The starting design is a nanobody that sits against strands and loops of its target, an SH3b domain-containing protein, mainly through CDR2 and CDR3.

Target sequence: MSLLAVLASGAQAVDYRSTARHGVIVYDAPADTASKRFILSANIPLEMLSEQGDWIRVRDRDGTLSWIKKSDVVARRYVQVSRMSAVHQAANKSSATIYKVERNVLLELLDSAGSGWLKVKHRDGPIGFIRIEDVWGA

Starting nanobody: QLQLVESGGGLVQAGGSMRLSCAASGSSDAPFTGWHRQAPGKQRELVAAINDFIIYEDDSVKGRFTISRDNTKNTVYLQMNSLKVEDTAVYYCARSRHLFDKPAYWGQGTQVTVSS

Here is the predicted structure of the unmutated complex.
Amino acid sequence: MSLLAVLASGAQAVDYRSTARHGVIVYDAPADTASKRFILSANIPLEMLSEQGDWIRVRDRDGTLSWIKKSDVVARRYVQVSRMSAVHQAANKSSATIYKVERNVLLELLDSAGSGWLKVKHRDGPIGFIRIEDVWGA
Amino acid sequence: QLQLVESGGGLVQAGGSMRLSCAASGSSDAPFTGWHRQAPGKQRELVAAINDFIIYEDDSVKGRFTISRDNTKNTVYLQMNSLKVEDTAVYYCARSRHLFDKPAYWGQGTQVTVSS
């Protein structure tokens, strides 16, 4: 029996996706006839839980479960700022703050920098580092 | 056309406080409002900037100056506390598309003079 298939299937990190565009609808069941729950902006991070046909079951930042069409998400990663937070020059507490970002701001996730830091970019600002505890979606 | 009008400048004793206002009228594709200052004989420098998402305050004024906004009045404020003689400058409101970009629009400036 091959243990490799089991290890590959069972191990790893939370799987996130982002909404593909503004106006994406989430549903209470995996059907076009189901009740619509929310309309989402572009680049909203969602935790991918399972897949059923053309539908994905997702969890949002508030812990709410819903269904989204597979065509309405992309693999490009974003994180959402949980509270006004500093973006730093380097991945450590003592490095200088470049700028602050407001709560709910979306940041493109470029890389995990280790030790609880993420390399991020806002369209309107330079690349920098934020603490993983200050965002959702990573 | 976008117009920017600064107000609130004047003379203040060192250690004092002052609030500058930048009222905007018209529309623009430049969402950052920045406060720049130019002391005599010096280059104009960005001291603070704000848009819907980002707040920047330069290291030289961090902890003493606070930028904020009131979207209902289309006005950006610069609260200046613990003023020092070296803060003496003409303060300009400006608008730009991105943080640290060269501004596309400038106000006429307001003089701030800090006396010892």

Numbering runs sequentially along each chain and follows no antibody scheme. All structures and effects described here come from computational predictions of the interface, not from measurements.

In CDR2, F53 and I55 form backbone hydrogen bonds with the target's E102 and K100, respectively. The F53 side chain rests against target V105 and H122, while I54 lies against target Y99, H122 and D124. That aspartate also hydrogen-bonds to the binder's N51, pairs backbones with its L99, and touches its F32 and H98. In CDR3, L99 and F100 lean on target Y99 and P126, respectively.

Each design is compared with the template, the best design so far, beginning with this one.

## Design 1: F53E

What does F53E, a charge in place of a CDR2 ring, do? It is predicted to weaken binding, so the template stays. The phenylalanine touches target V105 and H122, whereas the variant cannot be placed reliably. A carboxylate is probably ill-suited to a site beside a valine and the acidic target residue E102.

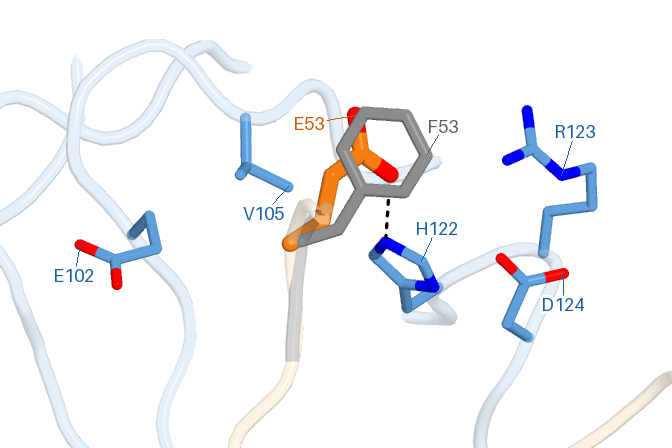
F53E near target E102, V105 and H122, with the old side chain gray, the new one orange and target residues blue. In every panel, a dashed line is a polar contact in that particular model; the text goes by what most predictions agree on, which may be fewer bonds.

## Design 2: F53S+I55V+F100V

How do three smaller side chains, F53S+I55V+F100V, fare? Predicted binding is far weaker, and none is kept. The original residues supply both CDR2 backbone bonds and the contact with target P126. The variant has no dependable pose, and the loss cannot be assigned to any one mutation.

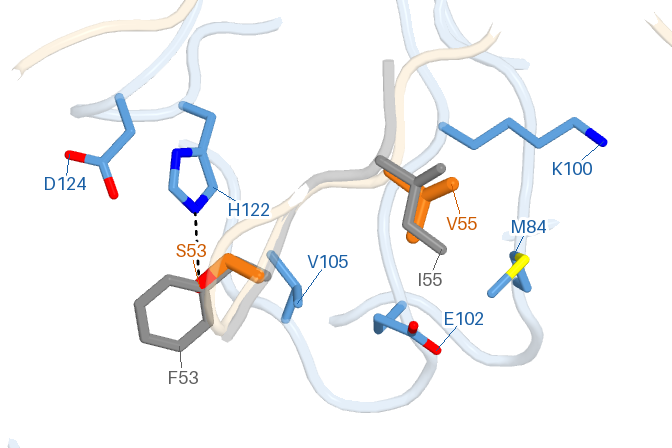
F53S and I55V with target M84, K100, E102 and V105.

## Design 3: F32L

What follows from F32L in CDR1? This mutation is predicted to strengthen binding and enters the template. F32 touches target D124, while leucine makes no lasting target contact; elsewhere, the binder's I55 gains a hydrophobic contact with target M84. Removing the ring may let CDR2 settle more favorably.

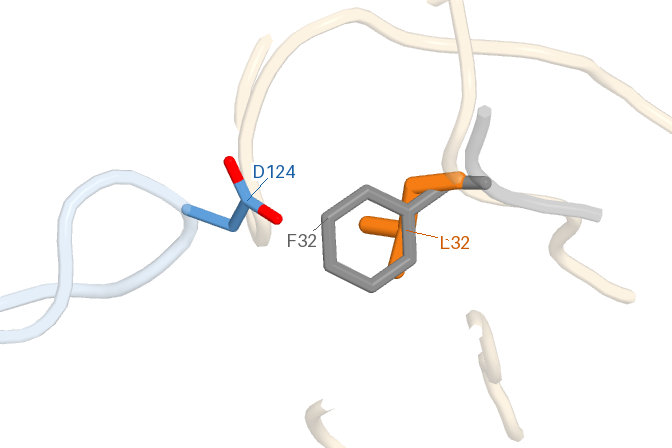
F32L beside target D124.

## Design 4: F100V

What happens with F100V alone? Modelled binding falls sharply, and F100 stays. In the template its ring reaches both I98 and P126 of the target, but with valine the binder's placement becomes uncertain. Valine is also hydrophobic, yet probably too short to span that patch.

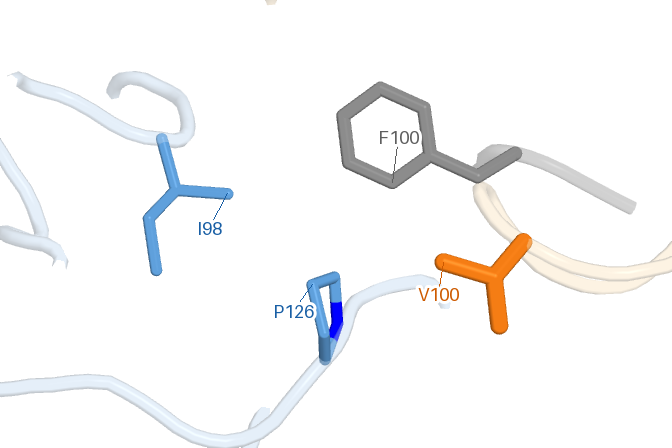
F100V with target I98 and P126.

## Design 5: N51R

How does N51R, a positive charge near target D124, affect the design? It is predicted to weaken binding greatly and is dropped. Asparagine hydrogen-bonds to D124, and no trustworthy pose emerges with arginine. A salt bridge needs suitable geometry as well as opposite charges, and arginine may be too long for this spot.

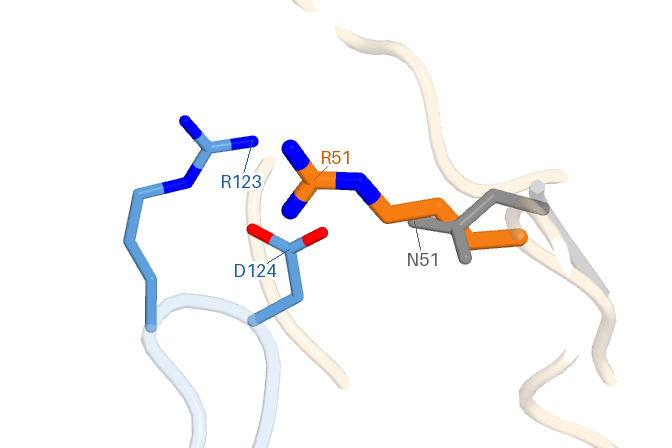
N51R laid onto the template's pose, with target R123 and D124.

## Design 6: I54Y+Y56R+F100T

What comes of changing both main binding loops with I54Y+Y56R+F100T? Much weaker binding is expected, leaving the template unchanged. I54 nestles against target Y99, H122 and D124, Y56 only grazes target I98 and Y99, and F100 covers target I98 and P126. The new contacts are uncertain, but crowding at 54 or the missing ring at 100 could contribute.

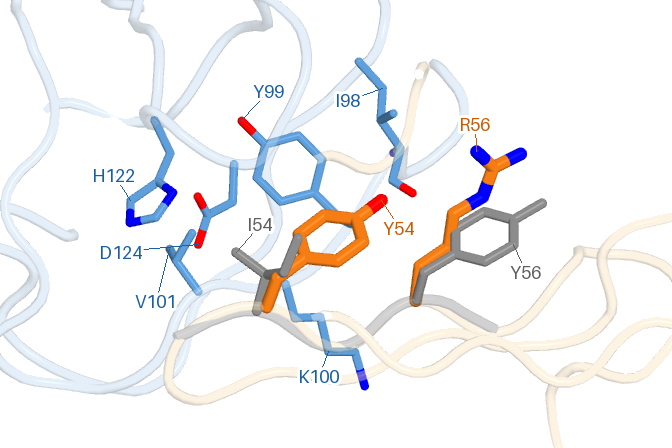
I54Y and Y56R overlaid on the template's pose, with target I98, Y99, H122 and D124.

## Design 7: F100W

What does a larger aromatic ring, F100W, bring? It brings a large loss in predicted binding, so phenylalanine remains. The variant has no reliable pose to set against F100's contacts with target I98 and P126. Since valine also does poorly, this patch seems to select for shape as well as hydrophobicity.

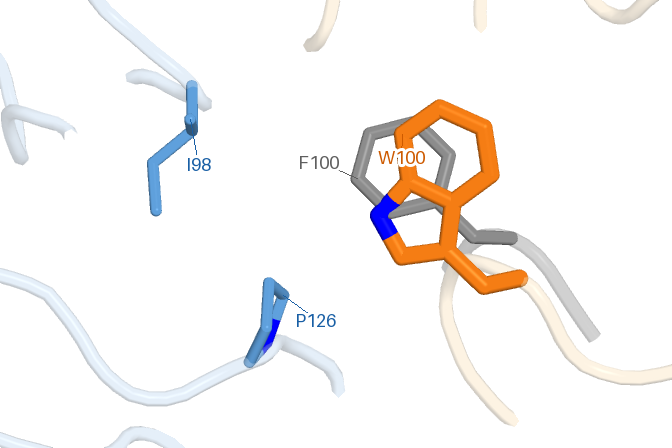
F100W beside target I98 and P126.

## Design 8: F53E with L32

How does F53E behave now that the template carries L32? It is predicted to weaken binding severely and is again left out. The contacts of F53 with target E102, V105 and H122 give way to an uncertain placement. A loss in both backgrounds suggests that glutamate conflicts with the site itself.

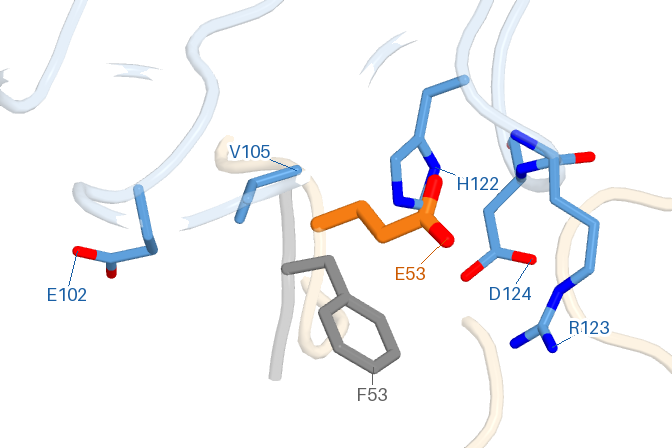
F53E laid onto the template's pose, among target E102, V105 and H122.

## Design 9: N51R+I55Q+Y56W

Where does N51R+I55Q+Y56W leave the design? Computed binding is far weaker, and the template stands. N51 bonds to target D124, I55 touches target M84 and pairs with the K100 backbone, and Y56 is peripheral. The variant's contacts are unresolved. N51R is damaging alone, so this result says little about its two companions.

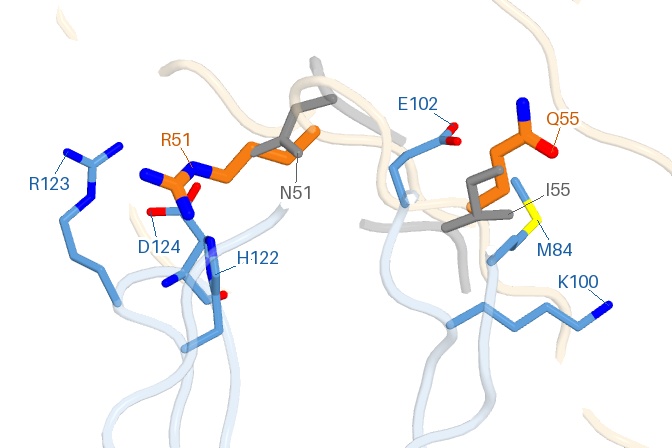
I55Q and N51R overlaid on the template's pose, with target M84, K100 and D124.

## Design 10: F53L

What is the effect of F53L, which keeps the position hydrophobic? Predicted binding drops steeply, and the mutation is set aside. F53 lies against target V105 and H122, while the leucine variant finds no convincing pose. Hydrophobicity alone appears insufficient; leucine's branched shape may fit poorly, though the contacts cannot confirm it.

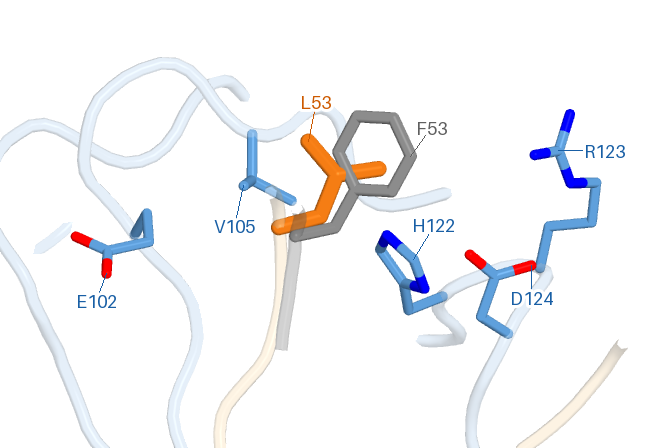
F53L with target E102, V105 and H122.

## Design 11: N51H+H98Y+F100W

How does the bulkier combination N51H+H98Y+F100W compare? It is expected to bind far more weakly and is not carried forward. N51 and H98 meet target D124, and F100 meets target I98 and P126, but their replacements cannot be located with confidence. F100W could explain the loss by itself, leaving the other effects unknown.

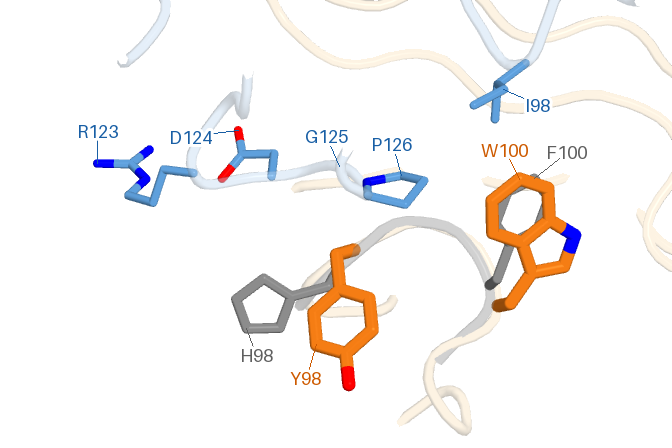
H98Y and F100W laid onto the template's pose, with target I98, D124 and P126.

## Design 12: F53A

What happens when F53A trims the ring to a methyl group? The change is predicted to strengthen binding, and A53 joins L32 in the template. Alanine keeps the backbone bond with target E102 and still touches target V105 and H122, so the contacts do not explain the gain. Perhaps the space is tight, admitting a methyl easily and a flat ring tolerably, but not a forked leucine.

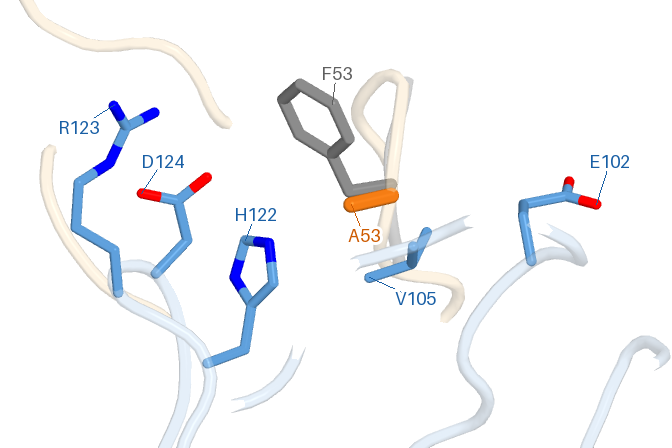
F53A among target E102, V105 and H122.

## Design 13: A53E+Y56H+S96T

What does A53E+Y56H+S96T do to this template? It greatly weakens modelled binding, so all three are discarded. A53 sits against target V105 and H122, whereas Y56 merely brushes the target and S96 has no persistent contact. The variant's pose is uncertain. Glutamate is the likeliest cause given its earlier results, although it is not isolated here.

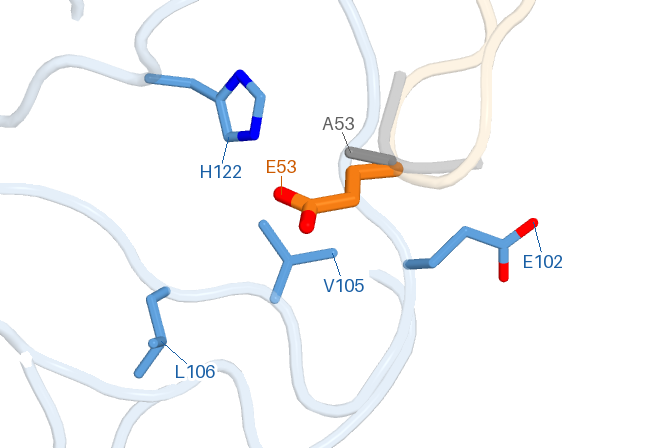
A53E overlaid on the template's pose, with target E102, V105, L106 and H122.

## Design 14: N51D+I54V+I55D

How does a more acidic CDR2, N51D+I54V+I55D, perform? The prediction is much weaker binding, and the template is retained. N51 bonds to target D124, while I54 and I55 contact target Y99 and M84, respectively; the variant yields no credible pose. D51 might repel D124, and D55 would be a poor partner for methionine, but these effects cannot be separated.

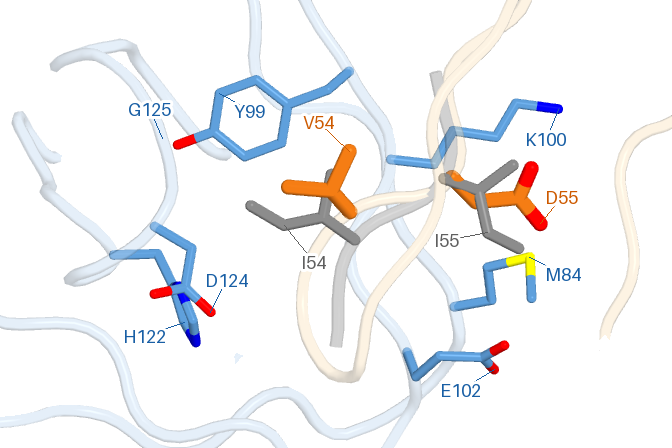
I54V and I55D laid onto the template's pose, with target M84, Y99, K100 and D124.

## Design 15: P31K+D52S+H98R

What results from P31K+D52S+H98R, one mutation in each CDR? Together they are predicted to strengthen binding, and all enter the template. P31 skims target D124 while K31 has no stable contact, and S52, like D52, only brushes target E102. H98 touches target D124 and, in this template, hydrogen-bonds to the target's R123 backbone. R98 keeps both contacts and adds a bond to the backbone of target G125, although it comes near the like-charged target K121. Arginine's reach and multiple hydrogen-bond donors may suit this loop, but no design tests it alone.

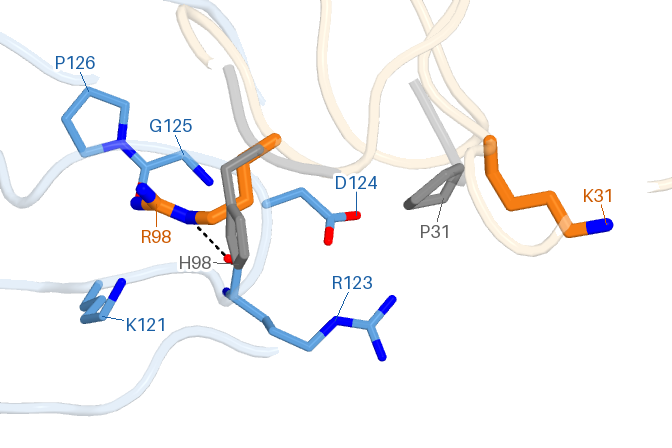
H98R and P31K with target K121, R123, D124 and G125.

## What the target favors

The best design of the series carries P31K+F32L+D52S+F53A+H98R. Its interface is modelled with confidence, and it is predicted to bind far better than the start.

Its sequence: QLQLVESGGGLVQAGGSMRLSCAASGSSDAKLTGWHRQAPGKQRELVAAINSAIIYEDDSVKGRFTISRDNTKNTVYLQMNSLKVEDTAVYYCARSRRLFDKPAYWGQGTQVTVSS

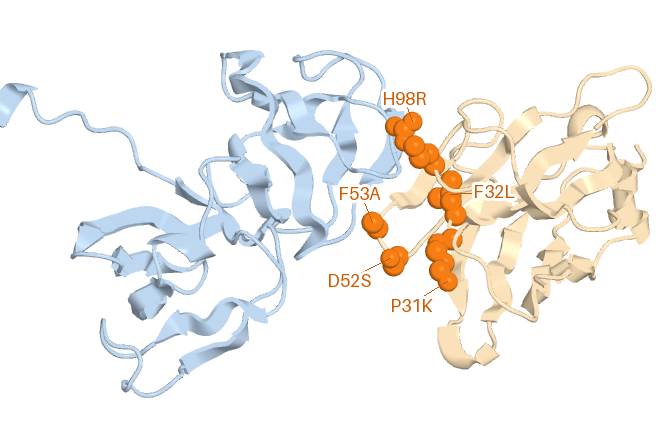
The whole final complex, with the target pale blue, the binder pale orange and side chains that differ from the start as orange spheres.

The predictions favor a CDR2 whose backbone pairs with target K100 and E102. Alanine is the best residue tried at binder position 53, and the isoleucines at 54 and 55 supply hydrophobic contacts with target Y99 and M84, though neither is varied alone.

Around the target's R123 to P126 loop, they favor a compact hydrogen-bonding asparagine at binder position 51 and phenylalanine at 100, alongside L99 and its backbone bond to target D124. Leucine is preferred to phenylalanine at 32, and arginine at 98 is favored in company with K31 and S52.

The predictions argue against glutamate or leucine at 53, arginine at 51, and valine or tryptophan at 100. At these positions, a side chain appears to need the fitting shape as much as suitable charge or hydrophobicity.